# Shaping a minibinder against D-ribose pyranase

A tyrosine on a strand of D-ribose pyranase is the landmark of this target site, offering both an aromatic ring and a backbone that can hydrogen-bond. A loop and helical residues lie alongside.

Target sequence: MLKGGILNAQLAHVLADLGHKDTLVVSDAGLPVPDGVEKVDLAWKPNEPKYLDVLKEILSSIVVEKAILAKELKTVSPDMHQKILEVLPKDIPIEYVDHVDLKEKSKSSRAIVRTGEFTPYPSVILVCACAY

Starting binder: DEYNFVHEIVERDGYSARAYIFYLEEPTGDPNIVEVNAEITVYIKDKNGNEYTLYFEDTLEVDKEDESIIDVLADSMYDAVDRYIKELQ

Predicted structure:
Amino acid sequence: MLKGGILNAQLAHVLADLGHKDTLVVSDAGLPVPDGVEKVDLAWKPNEPKYLDVLKEILSSIVVEKAILAKELKTVSPDMHQKILEVLPKDIPIEYVDHVDLKEKSKSSRAIVRTGEFTPYPSVILVCACAY
Amino acid sequence: DEYNFVHEIVERDGYSARAYIFYLEEPTGDPNIVEVNAEITVYIKDKNGNEYTLYFEDTLEVDKEDESIIDVLADSMYDAVDRYIKELQ
């Protein structure tokens, strides 16, 4: 077993493959994965793995210049919204769109990383920055 | 368009802070200039452990060719927080 970091080989490959302006989605258990988008399915049972745990680990591995969240997150899951704000990088724009538009935008993502999270509307689109 | 960002102050004039900046971008007649309407909430902690909350609103025009919206709003937050802290002390 490797020391530290991400052990899931599919996730590690996806993260290593991300280029500037590529997007990555980190989702709850229920977000649909569009045809043609790679599904990294980490969910093995309800609420496992937790969304925030997966998000934190991914954010430690990539540089993000923008995030996109659902407007519904703010009203339906305000505690989760606050926790996401605390985890996301400082000083990047976080854009809010209707959840239906978030699903549309996810069609062009490099991958959707599905967590076991049951909290509604936490899915985030991460827009990758140039690491150099 | 509806946005947020988080700005953190590790150490400044005897305080630390974390700001949650919500803002709307609205078009103007000039394609390079946007009107930014912001709501800013700042959680402030001084060196004695006292905690304060500052809330304020700001409206700015930003020329996106010349300025970063995030930088302009952070500057507005610094001005407001510095004045607030000075009045407390």

All structures and outcomes here are a model's predictions, plausible but unverified by experiment. Each step makes substitutions in the parent sequence, the best binder so far, and is compared with it.

## 1. D1->G

Binder D1 is a loop residue with no steady target contact. Does changing it to glycine matter?

Predicted binding is sharply reduced, and no reliable pose emerges. The contacts do not explain this.

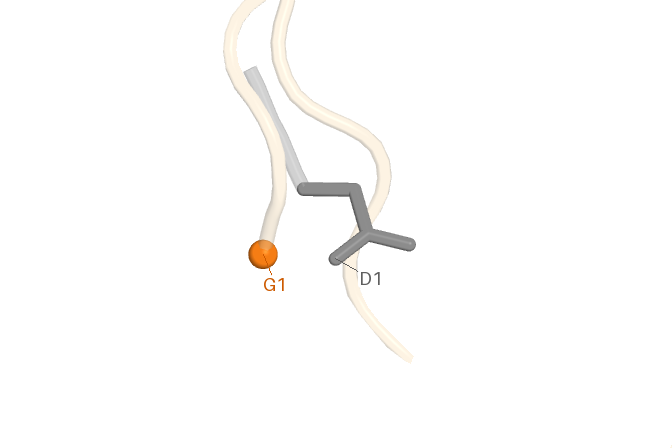
D1->G laid onto the earlier pose, with old side chains gray, new ones orange and target residues blue in close-ups, though none is near enough here. Here and below, any dashes link polar atoms that lie close in one sampled model; the text follows the consensus of the predictions, so the two can differ.

## 2. N4->T + Y20->F + A74->L

Binder N4 lies against target I94 and Y96, binder Y20 meets target L85 and hydrogen-bonds to Q82, and binder A74 has no steady partner. What happens when all three become more hydrophobic?

The binder cannot be placed with confidence, and predicted binding is greatly reduced. Losing the tyrosine hydroxyl may contribute, but its effect is not isolated.

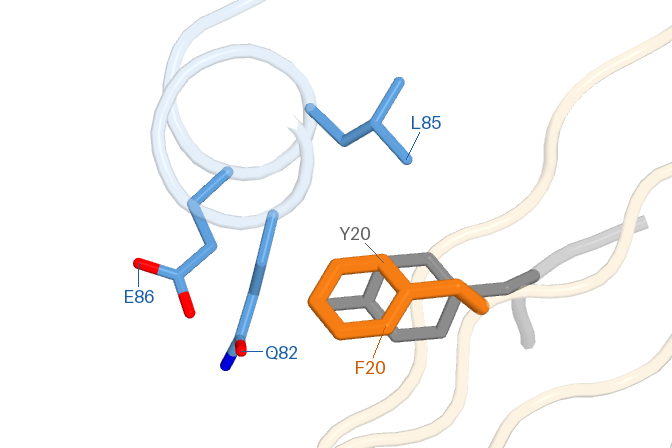
Y20->F beside target Q82, L85 and E86.

## 3. R18->W + Y20->H

On the binder's second strand, R18 sits near the like charge of target K90, while Y20 touches target Q82 and L85. How do tryptophan and histidine fare?

They leave predicted binding much reduced and the pose uncertain. Any relief from repulsion may be outweighed by tryptophan's bulk or histidine's shorter reach.

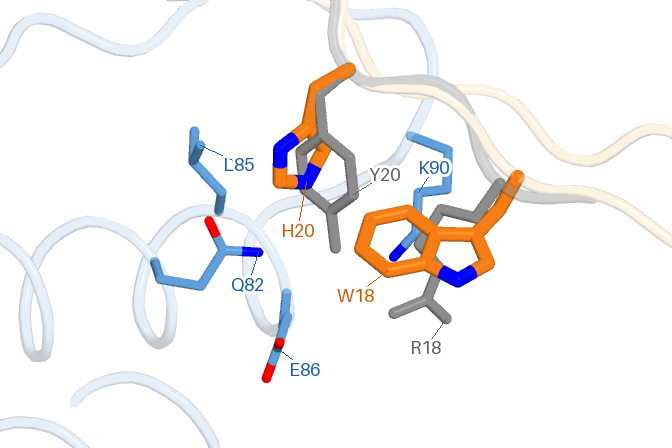
R18->W + Y20->H laid onto the earlier pose, near target Q82, L85 and K90.

## 4. Y3->M + N4->L

On the binder's first strand, Y3 rests on target E95, and N4 contacts target I94 and Y96. What do nonpolar, nonaromatic side chains do here?

Predicted binding is improved, and this becomes the parent sequence. M3 touches target P93 and E95. L4 keeps the backbone hydrogen bond to target I94 and reaches L85, which binder V6 stops touching. Broader nonpolar contact may explain the gain, though neither substitution can be credited alone.

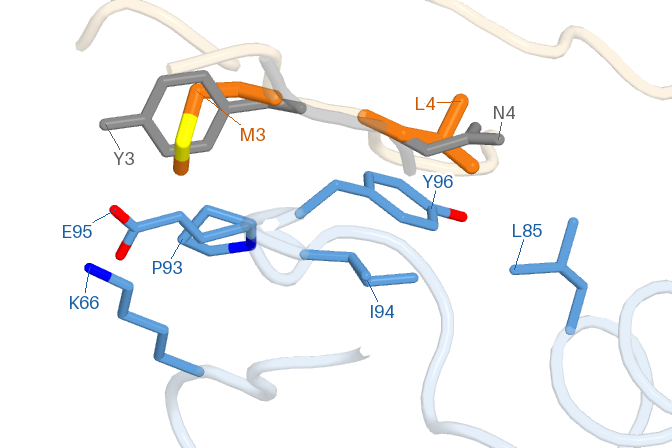
Y3->M + N4->L with target L85, P93, I94, E95 and Y96.

## 5. M3->L + E8->Y

Binder M3 touches target P93 and E95, and binder E8 lies against target K90. What follows from a branched chain and a ring in their places?

This pair strongly reduces predicted binding, leaving no dependable pose. Removing a negative charge beside the lysine could be costly, as could losing methionine's flexibility.

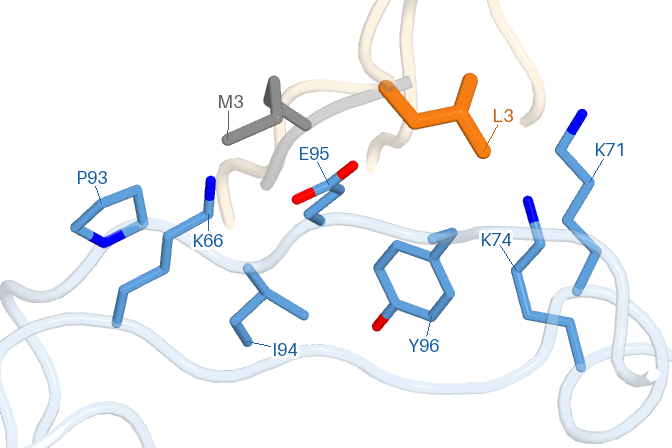
M3->L near target P93, I94, E95 and Y96.

## 6. V6->H

Binder V6 nestles against target K90 and pairs its backbone with target D91. How does histidine compare?

Predicted binding is heavily reduced, with no clear placement of the binder. A larger, more polar ring probably fits poorly where the backbones come so close.

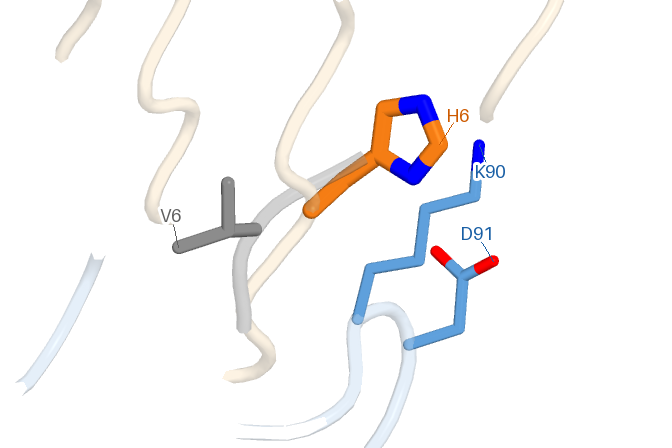
V6->H beside target K90 and D91.

## 7. I70->F

From the binder's first helix, I70 touches target loop residues I92 and P93. What does an aromatic ring change?

It reduces predicted binding. F70 contacts target D91 instead, suggesting that the flat ring cannot settle where isoleucine does.

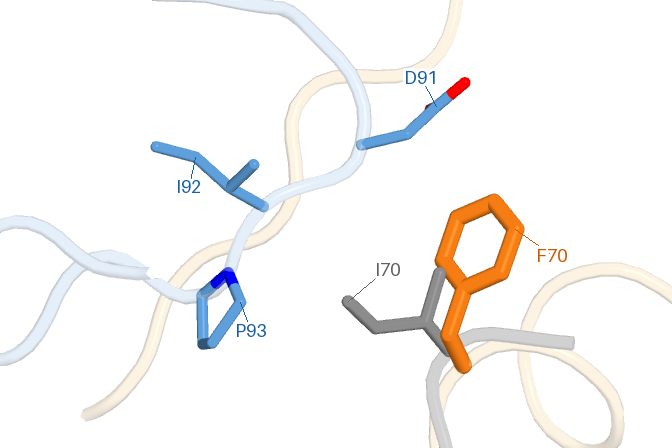
I70->F with target D91, I92 and P93.

## 8. E2->V + M3->L + L4->W

Binder E2 forms a salt bridge with target K74 and pairs with the Y96 backbone. M3 touches target P93 and E95, and L4 meets target L85, I94 and Y96. What comes of replacing this whole stretch?

No trustworthy pose remains, and predicted binding is greatly reduced. The lost charge and crowding by tryptophan are both plausible causes.

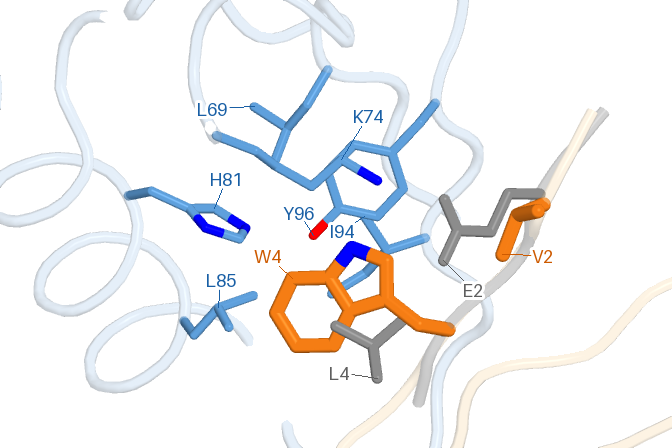
E2->V + L4->W laid onto the earlier pose, near target K74, L85, I94 and Y96.

## 9. L4->A

Binder L4 lies against target L85, I94 and Y96. What if its side chain shrinks to a methyl group?

Predicted binding is improved, and alanine is carried forward. A4 retains the backbone bond to target I94 and the contact with Y96. Binder V6, Y20 and F22 gain packing against target L85, Q82 and H81, respectively, although M3 leaves target P93 and F5 loosens from target D91. Binder D1 also no longer sits near the like charge of target E95. The small side chain seems to let its neighbors settle closer to the target helix.

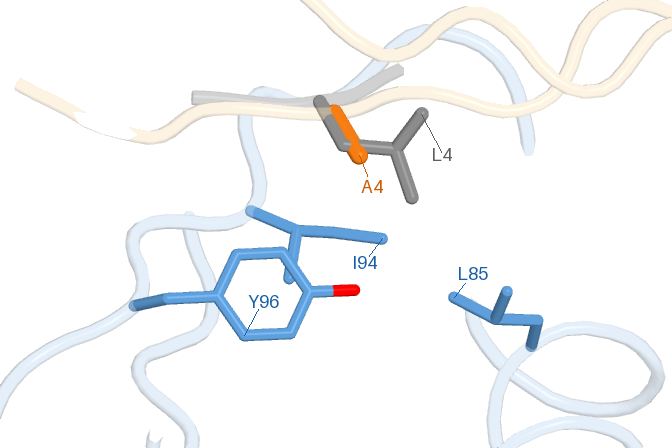
L4->A facing target L85, I94 and Y96.

## 10. V6->I + F22->M

Binder V6 now touches target L85 and K90, while binder F22 rests against target H81 and Y96. How do other hydrophobic shapes compare?

With these, predicted binding is much reduced. I6 keeps valine's contacts, but M22 only grazes target K74. Binder Y20 shifts its hydrogen bond from target Q82 to Y96, and I70 loses target P93. The missing ring is a likely cause, though isoleucine may share responsibility.

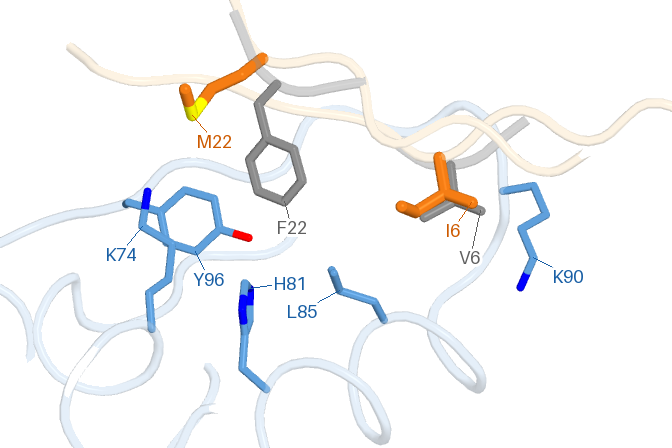
V6->I + F22->M among target K74, H81, L85, K90 and Y96.

## 11. D66->Y

Binder D66 occupies a loop with no lasting target contact. Does tyrosine make a difference?

Predicted binding is essentially unchanged, so the parent sequence stays. Y66 finds no steady partner either, which probably explains the result.

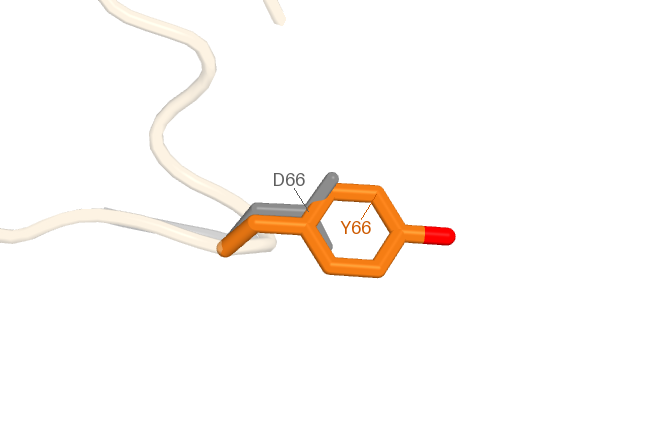
D66->Y, with no target residue near enough to draw.

## 12. E2->F + F5->H + R18->L

Binder E2 forms salt bridges with target K71 and K74, F5 brushes target D91, I92 and I94, and R18 lies near target K90. What happens when both charges go and position 5 turns polar?

Predicted binding is severely reduced, and the pose is unresolved. Losing the salt bridges may matter, but the three effects cannot be separated.

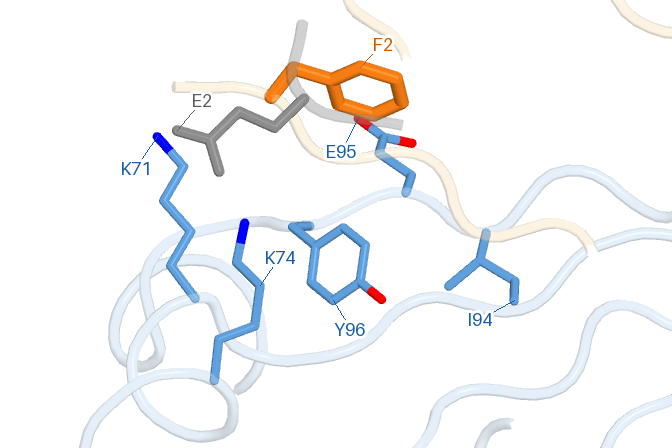
E2->F laid onto the earlier pose, near target K71, K74 and Y96.

## 13. M3->Y + D66->Y + A74->I

Binder M3 touches target E95, while binder D66 and A74 lack steady contacts. What do three larger side chains bring?

Together they improve predicted binding, and all enter the parent sequence. Y3 rests on target E95, Y66 still has no steady partner, and binder I74 just skims target D91. These contacts hardly explain the gain. Since D66->Y alone makes little difference, position 3, position 74 or the combination may be responsible.

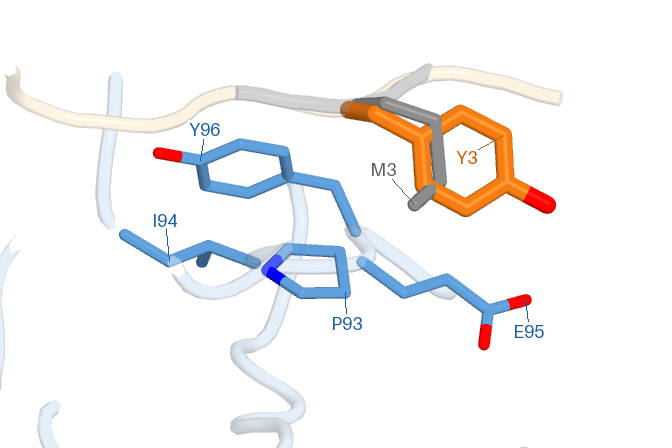
M3->Y beside target P93, I94, E95 and Y96.

## 14. A4->T + E8->R + I70->R

Binder A4 touches target Y96, E8 meets target K90, and I70 sits against target I92 and P93. How do a threonine and two arginines fare?

Predicted binding is steeply reduced, with no convincing pose. R8 could repel target K90, R70 brings charge to a nonpolar patch, and threonine may crowd the paired strands, but none is tested alone.

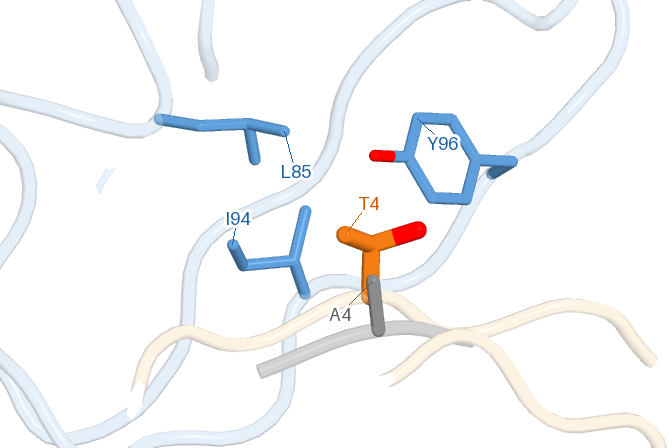
A4->T laid onto the earlier pose, near target L85, I94 and Y96.

## 15. A4->F

Binder A4 bonds to the backbone of target I94 and touches Y96. What does phenylalanine do in this space?

It greatly reduces predicted binding. F4 keeps the backbone bond and contacts target L85, I94 and Y96. However, binder E2 and V6 lose their packing against target K71 and L85, respectively, and Y20 loses its hydrogen bond to target Q82. The ring probably acts as a wedge, gaining contacts at its neighbors' expense.

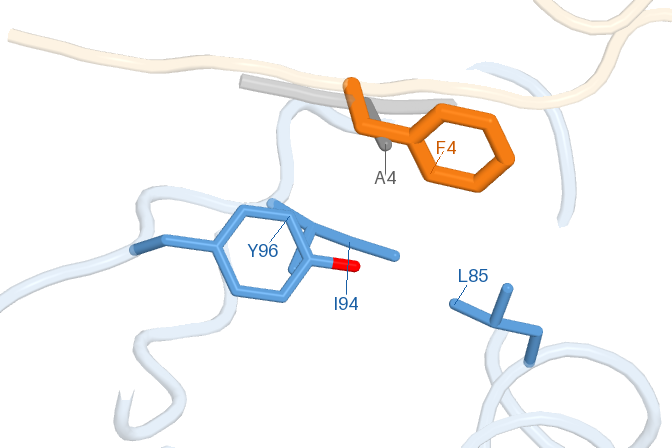
A4->F facing target L85, I94 and Y96.

## 16. R18->G + Y20->F

Binder R18 remains near target K90, and Y20 touches target L85 while hydrogen-bonding to Q82. What results from removing the arginine side chain and the tyrosine hydroxyl?

Predicted binding is reduced. G18 makes no steady contact, F20 keeps only target L85, and binder E8 loses target K90. The missing hydrogen bond, or glycine's tendency to loosen a strand, may outweigh any relief from repulsion.

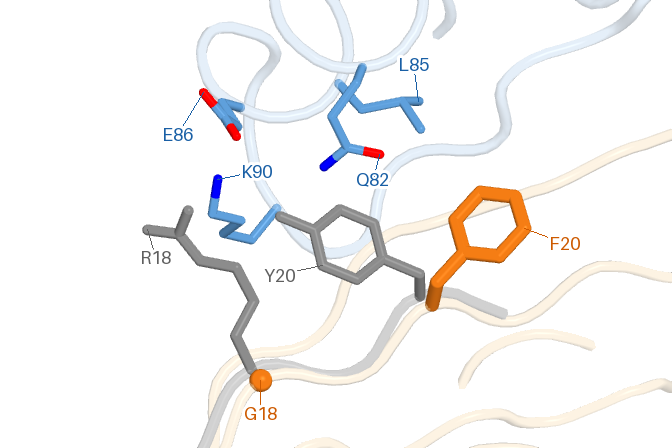
R18->G + Y20->F near target Q82, L85 and K90.

## What the target wants from a binder

The best design comes from step 13: DEYAFVHEIVERDGYSARAYIFYLEEPTGDPNIVEVNAEITVYIKDKNGNEYTLYFEDTLEVDKEYESIIDVLIDSMYDAVDRYIKELQ

It differs from the start by N4->A + D66->Y + A74->I, and its predicted binding is greatly improved.

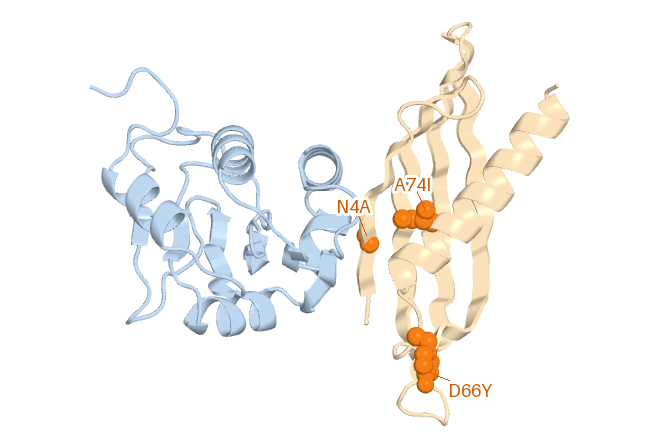
The final complex, with the target pale blue, the binder pale orange and side chains that differ from the start as orange spheres.

The predictions favor a binder strand whose positions 2, 4 and 6 pair with the backbones of target Y96, I94 and D91. Alanine does best of the residues tried at position 4, and compact valine suits position 6. Glutamates at 2 and 8 complement target K74 and K90, though they are only ever replaced alongside other residues. Tyrosine at 3 rests on target E95, and histidine at 7 hydrogen-bonds to target D91.

Around that strand, the favored design has tyrosine at 20 for target Q82 and L85, phenylalanine at 22 for target H81 and Y96, and isoleucine at 70 for target I92 and P93.

Single substitutions argue against rings at binder positions 4, 6 and 70, and against glycine at 1. Combined ones suggest, less firmly, keeping both glutamates, the Y20 hydroxyl and the F22 ring. Extra contact from one side chain is not expected to help when it costs the surrounding residues their fit.